# A nanobody against a ferritin-like diiron protein

Our target was a ferritin-like diiron domain-containing protein from unclassified Elusimicrobiota.

Target sequence: MDKMLELLIQAFNMEYEDIFYYLREASFYKTKIKGAEKIVSTFEEFGRMELRHADILAMKIIALGGKAKLTYKPIESIPNMKDVLKKHIESESKMYRIYAELIEICTDRDFKLVLKGIREDEKDHLEKVTYLYKRTKFR

Starting nanobody, numbered sequentially rather than by an antibody scheme: QVQLVESGGGLVQPGGRLRLSCAASGFTSSIIVMQWYRQSPGTERELVAAIFILAGITDYGDSVKGRFTISRDNAKTTVYLEMNSLKPEDTATYYCSADTRYSDYWGRGTQVTVSS

The predicted pose of the binder on its target:
């Protein structure tokens, strides 16, 4: 399998998985935790952005003759916000690395710019999730 | 057994430099982020620097940005803090931290004292 296509499919699966995590977590916090409006709105925006990223990746995968195949993984129940934030730090870090590699090997100049934009979005997500996590680390 | 061992602390004059090391061993889970925190008596612990292991991205506290550099030795899971242009305000106990998906780990700390 072409390396570019392999990484695109991997990124697509990670983006898709995070859509469900962020939106489910936002819904839970909205109903169960008072004063959580900022984290709820942040997670809702992240879920919407991950959907836009997944769409961009799917279109490119198809254009390269691949299949935008999802590999099902059971969605894990994460009982506390600190561990949820650690999960997202891990996933956002992995996605950032994958986009960095995609950018390095991409020969399509216009798509490389798209990838750079997505990587900046992932960097922003990582920074915001890390800010939230640091506020919980000593509790 | 998980261990984080800090070294490299000491007494240094203002404007001087130090290099702190944190050696991680015994981890069975992947480390997500390694960090340096510091604390002076009567204050809360403050983030100094972080390195996100998978992404390779670094982050710094505002008070040290431009003066301190965090880095990692990929071969040994050792993290470094290069401390330049040290000020009396940097005097603190410096703690290494490593976070996995499941647990947070802390070293015992190493003292840095910046004084004439």
């Amino acid at each position: 399998m072409d390396k570019m296509l392999e990484l695109l499919i991997q990124a697509f699966n990670m983006e898709y998985e995070d859509i469900f995590y962020y939106l489910r977590e936002a819904s839970f916090y909205k109903t169960k935790i008072k004063g959580a409006e900022k984290i709820v709105s942040t997670f809702e925006e992240f879920g919407r952005m991950e959907l836009r990223h997944a769409d961009i990746l799917a279109m490119k995968i198809i254009a390269l003759g691949g299949k935008a195949k999802l590999t099902y993984k059971p969605i894990e129940s994460i009982p506390n916000m600190k561990d949820v934030l650690k999960k997202h730090i891990e996933s956002e870090s992995k996605m950032y690395r994958i986009y960095a590699e995609l950018i390095e090997i991409c020969t399509d100049r216009d798509f490389k710019l798209v990838l750079k934009g997505i990587r900046e979005d992932e960097k922003d997500h990582l920074e915001k999730v890390t800010y939230l996590y640091k506020r919980t680390k000593f509790r | 057994q998980v261990q984080l061992v800090e070294s490299g602390g000491g007494l240094v004059q203002p404007g001087g430099r130090l290099r702190l090391s944190c050696a991680a061993s015994g981890f069975t889970s992947s480390i997500i982020v390694m960090q340096w925190y510091r604390q002076s008596p009567g204050t809360e612990r403050e983030l100094v620097a972080a390195i996100f292991i998978l992404a390779g991205i670094t982050d710094y506290g505002d008070s040290v940005k431009g003066r301190f550099t965090i880095s990692r030795d990929n071969a040994k899971t050792t993290v470094y803090l290069e401390m330049n242009s040290l000020k009396p305000e940097d005097t603190a106990t410096y703690y290494c931290s490593a976070d996995t998906r499941y647990s947070d780990y802390w070293g015992r700390g190493t003292q840095v004292t910046v004084s004439s």

Every structure and every effect on binding here came from a prediction model, and none was measured.

## Step 1: Val33Met/Phe52Tyr

Under the Val33Met/Phe52Tyr variant, interaction with the target was predicted to be strongly favoured. The model had been unable to place the starting nanobody reliably. Now Met33, in CDR1, rested against the target's Ile89 and Thr130. Tyr52, in CDR2, lay against those same residues and Leu126, and formed a hydrogen bond with Thr130.

Think of this as a largely nonpolar helical patch with a hydroxyl in it. Methionine can mould itself to such a surface, and tyrosine offers both a ring and a hydroxyl of its own. The substitutions arrived together, so this step could not divide the credit. The pair became our baseline, the design to beat.

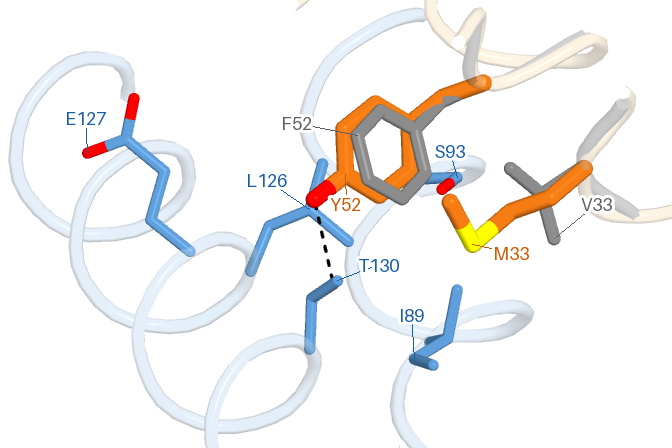
Val33Met/Phe52Tyr beside the target's Ile89, Leu126 and Thr130, with old side chains in gray, new ones in orange and target residues in blue. The close-ups each come from a single predicted structure, whose polar contacts are dashed; the description keeps to bonds found in a majority of the models.

## Step 2: Arg101Pro/Tyr102Lys

Engineered into the baseline, Arg101Pro/Tyr102Lys loosened predicted binding. Arg101, in CDR3, had formed salt bridges with the target's Glu76 and Glu90 while lying along Lys87 and Glu90. Proline only grazed the target's Asp83, Lys86 and Glu90. At position 102, lysine brushed the target's Lys86, as tyrosine had.

Elsewhere, the binder's Ser30 gained a hydrogen bond to the target's Glu90, and the binder's Lys76 came near the like charge of the target's Arg97. Losing arginine's contacts was a plausible cause, though either substitution could have contributed. We kept neither.

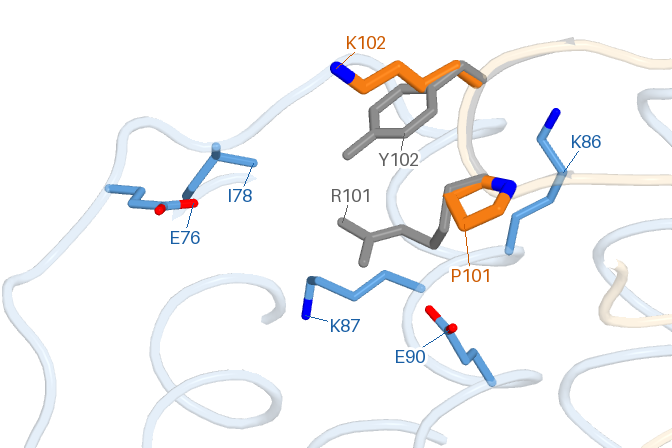
Arg101Pro/Tyr102Lys with the target's Glu76, Lys86, Lys87 and Glu90.

## Step 3: Arg101Gln

Introducing Arg101Gln into the binder left its predicted affinity about the same. The salt bridges disappeared, but glutamine still lay against the target's Lys87. It also hydrogen-bonded to the backbone of the target's Asp83 and, through its own backbone, to Lys86. Next door, the binder's Tyr102 settled against Asp83.

So a positive charge was not indispensable here. A fairly long, neutral, polar side chain could apparently compensate through other contacts. With no clear gain, the baseline kept arginine.

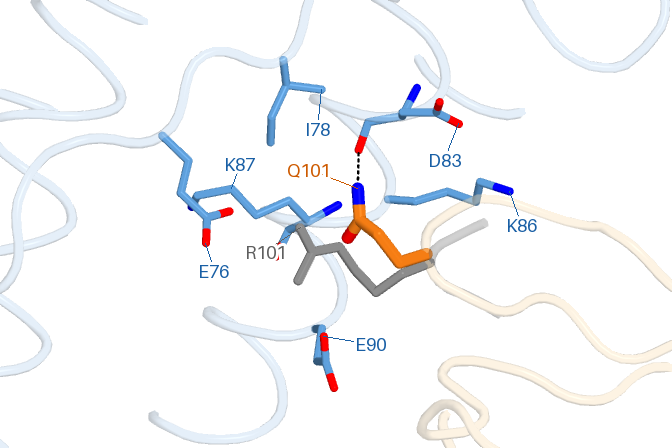
Arg101Gln with the target's Glu76, Asp83, Lys86, Lys87 and Glu90.

## Step 4: Thr100Gly

Under Thr100Gly, the modelled interaction was favoured. This CDR3 position reached the target's Lys86 through a backbone hydrogen bond both before and after. Meanwhile, the binder's Asp104 actually lost its salt bridge to the target's Lys82 and its hydrogen bond to Tyr133.

The contacts, then, did not explain the gain. Perhaps removing a branched side chain let the loop sit more comfortably. Gly100 joined the baseline.

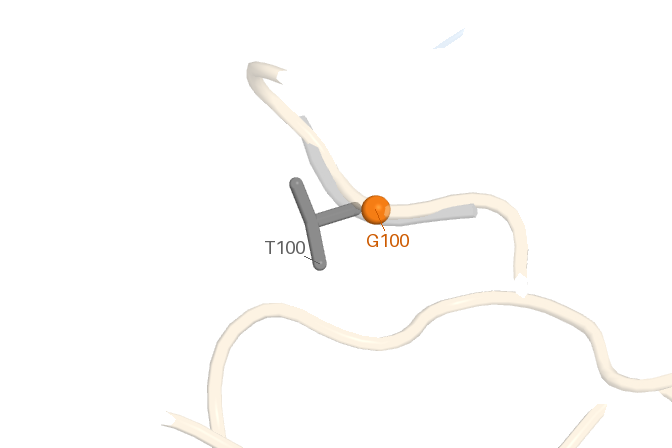
Thr100Gly, with no target residue close enough to be drawn.

## Step 5: Gly100Leu

Placed in that new baseline, Gly100Leu weakened predicted binding. The backbone hydrogen bond to the target's Lys86 survived, and new contacts even appeared. The binder's Leu47 leaned on the target's Lys134, its Asp59 formed a salt bridge with that lysine, and its Asp104 paired with the target's Lys82 again.

Notice that more contacts did not mean a better design. Both leucine and threonine had fared worse than glycine, which suggested that the loop disliked bulk here. Glycine stayed.

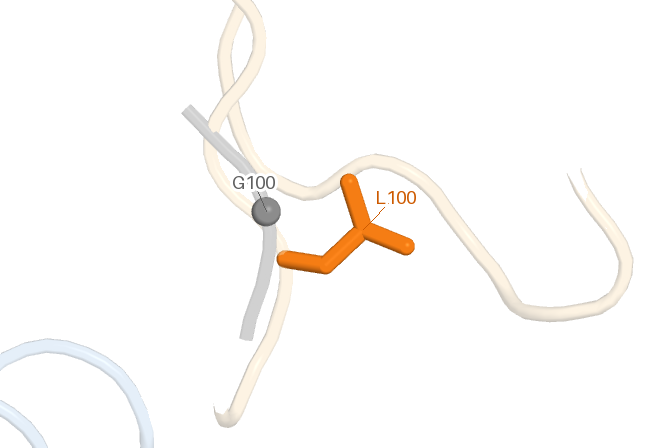
Gly100Leu, shown without target residues because none lies close enough.

## Step 6: Tyr52Phe

Introducing Tyr52Phe sharply lowered the binder's predicted affinity. Tyrosine had covered the target's Ile89, Leu126 and Thr130 and hydrogen-bonded to Thr130. With phenylalanine, the model could no longer settle on a binding position.

This was a clean comparison, because only a hydroxyl was removed. Its bond to Thr130 probably helped fix the ring on the patch. We also learned that Met33 could not sustain the modelled complex without it. We retained Tyr52.

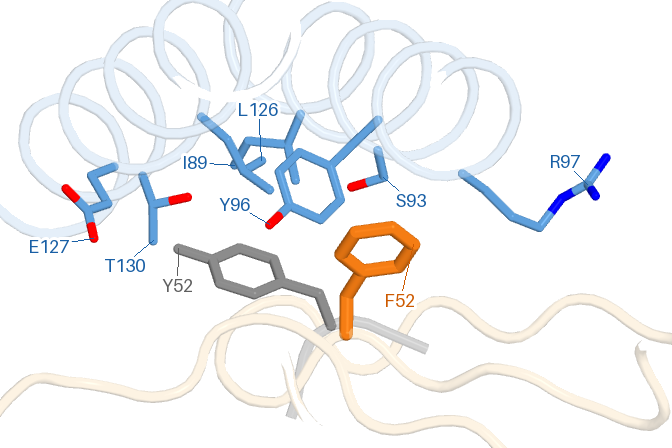
Tyr52Phe with the target's Ile89, Leu126, Glu127 and Thr130.

## Step 7: Arg101Asn

With Arg101Asn, interaction with the target was predicted to be disfavoured. In the current baseline, arginine lay along the target's Lys87 and formed a salt bridge with Glu90. Asparagine offered a hydrogen bond to Glu90 but lost touch with Lys87.

Compare glutamine, which has the same amide on a chain one carbon longer and had been tolerated in the earlier baseline. Reach may have made the difference. Arginine remained.

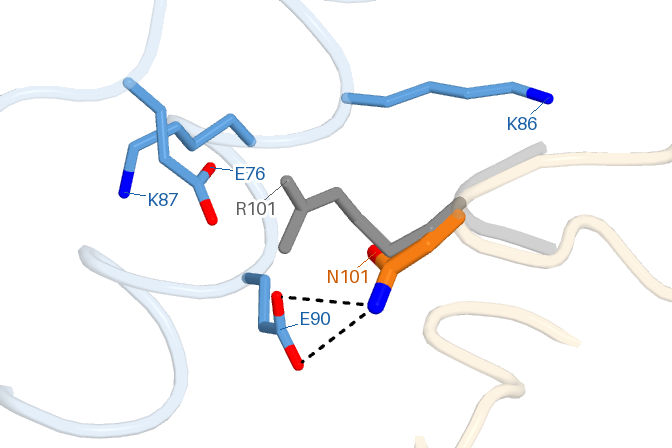
Arg101Asn with the target's Glu76, Lys86, Lys87 and Glu90.

## Step 8: Ile32Thr/Ala55Tyr

Built into the baseline, Ile32Thr/Ala55Tyr greatly loosened predicted binding. Ile32, in CDR1, had nestled against the target's Lys86, Ile89 and Glu90, while Ala55, in CDR2, sat against Ser93 and Tyr96. The variant gave no dependable complex to inspect.

Threonine would offer less nonpolar surface than isoleucine, and tyrosine might crowd a spot that had held only a methyl group. Either could have been responsible, and we discarded both.

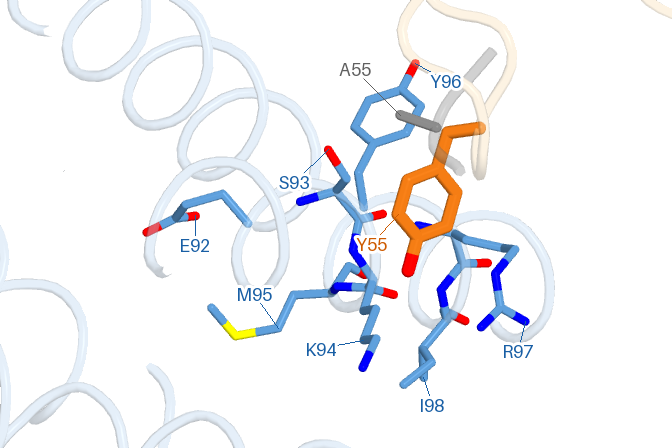
Ala55Tyr, laid onto the earlier design's pose, with the target's Ser93, Tyr96 and Arg97.

## Step 9: Ile57Arg/Tyr102Phe

Introducing Ile57Arg/Tyr102Phe cut predicted affinity steeply. Ile57, in CDR2, had rested on the target's Tyr96 and Lys123, whereas Tyr102 had only skimmed Lys86. After the substitutions, the nanobody's placement became uncertain.

You might suspect the arginine, since it replaced a nonpolar contact with a positive charge beside a target lysine. That remained an inference, because neither substitution was tested alone. The baseline was unchanged.

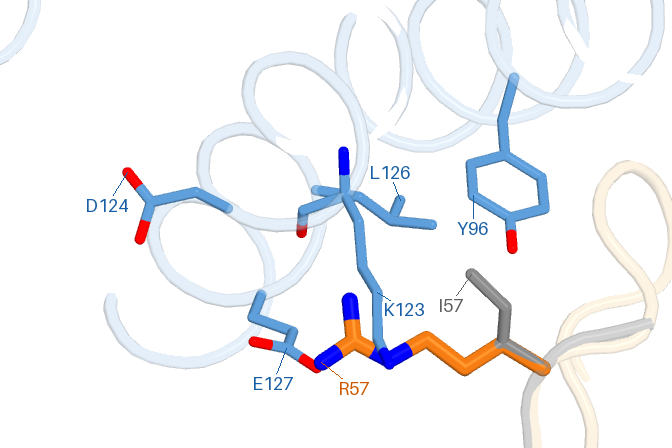
Ile57Arg, laid onto the earlier design's pose, with the target's Tyr96, Lys123, Asp124 and Glu127.

## Step 10: Ala55Asn/Arg101Trp

Under Ala55Asn/Arg101Trp, the computed interaction was heavily disfavoured, and no trustworthy arrangement emerged. Alanine had fitted against the target's Ser93 and Tyr96, where asparagine would bring a larger, polar group. Arginine had engaged the target's Lys87 and Glu90, and tryptophan's rigid, neutral ring could not reproduce that salt bridge.

Both were reasonable suspects, and we could not separate them. Neither was carried forward.

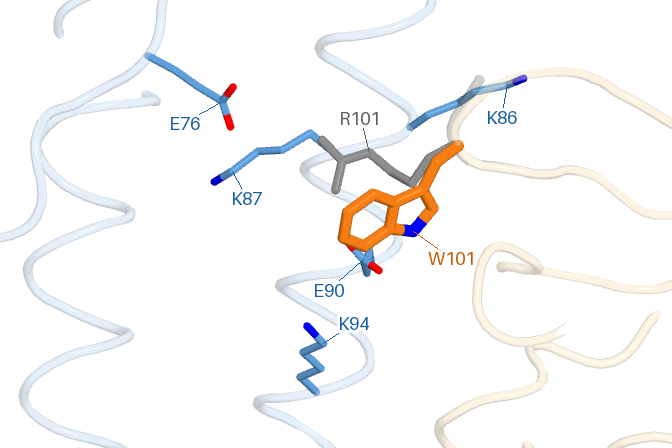
Arg101Trp, laid onto the earlier design's pose, with the target's Glu76, Lys86, Lys87 and Glu90.

## Step 11: Tyr52Asn/Arg101Thr

Engineered into the baseline, Tyr52Asn/Arg101Thr loosened modelled binding by a wide margin. Asn52 hydrogen-bonded to the target's Ser93, giving up tyrosine's hold on Ile89, Leu126 and Thr130. Thr101 made a hydrogen bond to the target's Glu90 and a backbone one to Lys86, but lost arginine's salt bridge and its contact with Lys87.

Elsewhere, the binder's Met33 met the target's Tyr133, its Gln35 hydrogen-bonded to Lys137, and its Asp59 formed a salt bridge with Lys134. These additions apparently could not replace what the two larger side chains had supplied, and we set the pair aside.

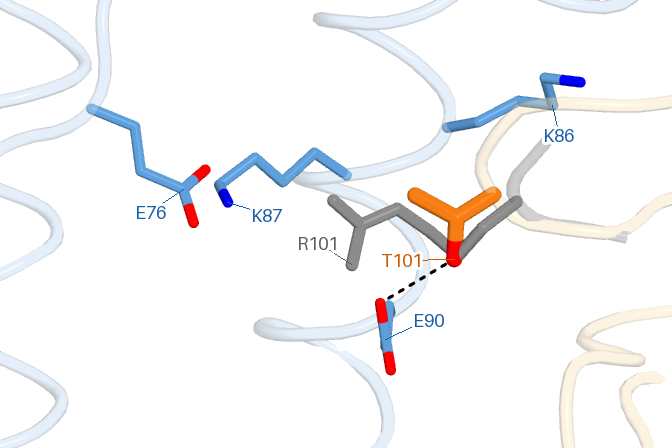
Arg101Thr with the target's Glu76, Lys86, Lys87 and Glu90.

## Step 12: Arg101Lys

Introducing Arg101Lys lowered predicted affinity drastically. Arginine's contacts with the target's Lys87 and Glu90 gave way to a complex the model could not place with any assurance.

Keeping the charge was evidently not enough. Arginine and glutamine both end in flat groups that can hydrogen-bond in several directions, and that may have suited this spot better than lysine's compact ammonium tip. Still, the contacts did not account for so large a drop. We stayed with arginine.

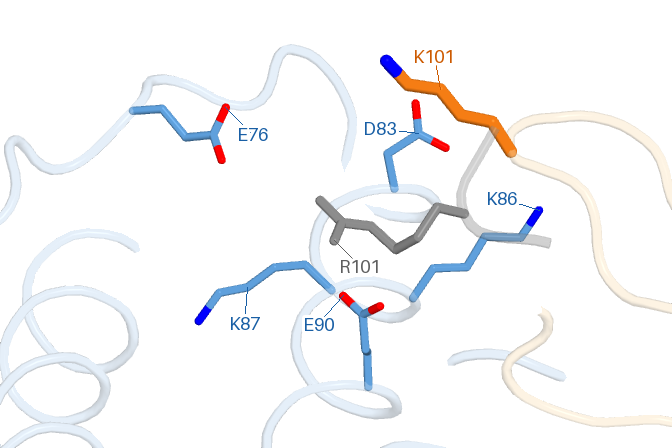
Arg101Lys, laid onto the earlier design's pose, with the target's Glu76, Asp83, Lys87 and Glu90.

## Step 13: Arg101Ala

Under Arg101Ala, the predicted interaction was disfavoured. Alanine gave up the contact with the target's Lys87 and the salt bridge to Glu90, and merely brushed Asp83 and Lys86.

That fitted the idea that this position benefited from reach and a polar tip. Yet trimming the side chain had cost less than swapping in lysine, so length alone could not be the rule. The baseline stood.

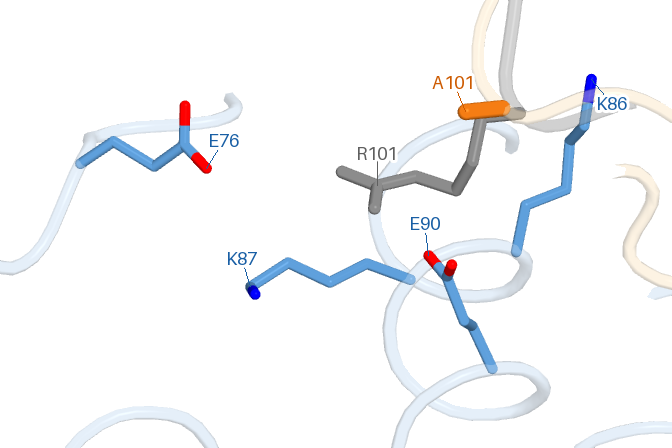
Arg101Ala with the target's Glu76, Lys86, Lys87 and Glu90.

## Step 14: Asp99Met/Arg101Tyr

Added to the baseline, Asp99Met/Arg101Tyr severely weakened predicted binding and left the binding position unresolved. Asp99, in CDR3, had lain against the target's Tyr133, hydrogen-bonded to it and formed a salt bridge with Lys137. Methionine lacks the carboxylate behind those polar contacts.

At the same time, tyrosine removed arginine's charge pairing with the target's Glu90. The loss could have come from either position or both, and we kept neither substitution.

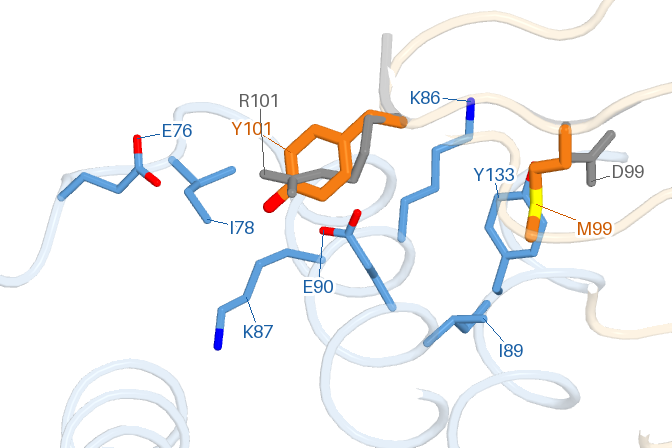
Asp99Met/Arg101Tyr, laid onto the earlier design's pose, with the target's Lys86, Lys87, Glu90 and Tyr133.

## Step 15: Gly100Ala/Ser103Gly

Introducing Gly100Ala/Ser103Gly raised the binder's predicted affinity. Locally, little changed in CDR3. Ala100 kept the backbone hydrogen bond to the target's Lys86, and Gly103 touched that lysine as lightly as serine had. The binder's Asp104 regained its salt bridge to the target's Lys82.

That bridge had also appeared with the less favourable Leu100, so it was hardly a full explanation. Perhaps a small side chain at 100 and more freedom at 103 suited the loop's shape, though we could credit neither separately. Both were carried forward.

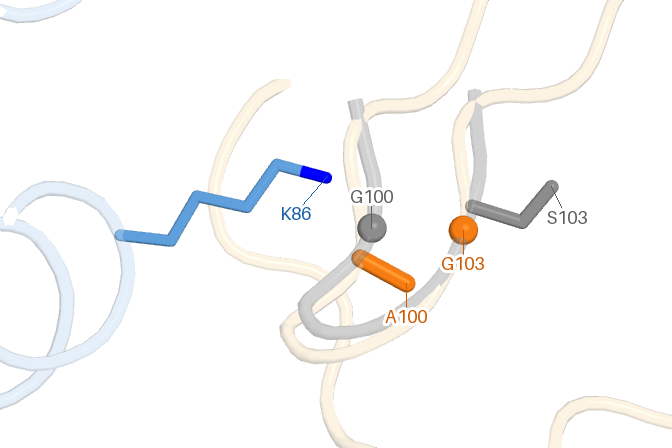
Gly100Ala/Ser103Gly with the target's Lys86.

## The resulting design

That variant was the best overall. It differed from the start by Val33Met/Phe52Tyr/Thr100Ala/Ser103Gly, was predicted to bind far better, and had a confidently modelled interface.

Final sequence: QVQLVESGGGLVQPGGRLRLSCAASGFTSSIIMMQWYRQSPGTERELVAAIYILAGITDYGDSVKGRFTISRDNAKTTVYLEMNSLKPEDTATYYCSADARYGDYWGRGTQVTVSS

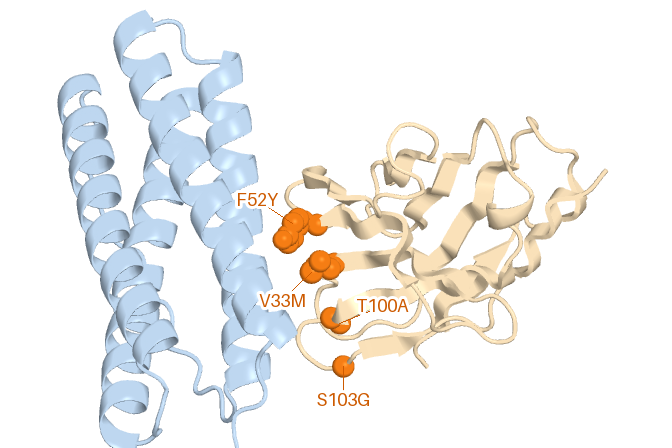
The whole final complex, with the target in pale blue, the binder in pale orange and the side chains that differ from the start as orange spheres.

## What this target wanted from a binder

Above all, the predictions favoured tyrosine at binder position 52, with its ring on the target's Ile89, Leu126 and Thr130 and its hydroxyl bonded to Thr130. Around it, the binder's Ile32, Met33, Leu54, Ala55 and Ile57 laid nonpolar side chains against the target's helices, from Lys86 and Ile89 across to Tyr96 and Lys123. Their individual contributions were never isolated.

In CDR3, the predictions favoured arginine at 101, which in the final model paired with the target's Glu76 and Glu90 and lay along Lys87. Glutamine was the only replacement that held level. Position 100, which bonded through its backbone, did best when small, and the best design combined alanine there with glycine at 103. Polar contacts completed the interface, joining the binder's Ser30 to the target's Glu90, Asp99 to Tyr133, Tyr102 to Glu76, and Asp104 to Lys82 and Lys86.

The predictions argued against removing the Tyr52 hydroxyl, adding bulk at 100, and putting lysine, asparagine or alanine at 101. More tentatively, since these came only in pairs, they discouraged polar or charged replacements at 32 and 57, larger residues at 55, aromatic rings at 101 and loss of the acid at 99. Extra contacts elsewhere were no dependable sign of better predicted binding.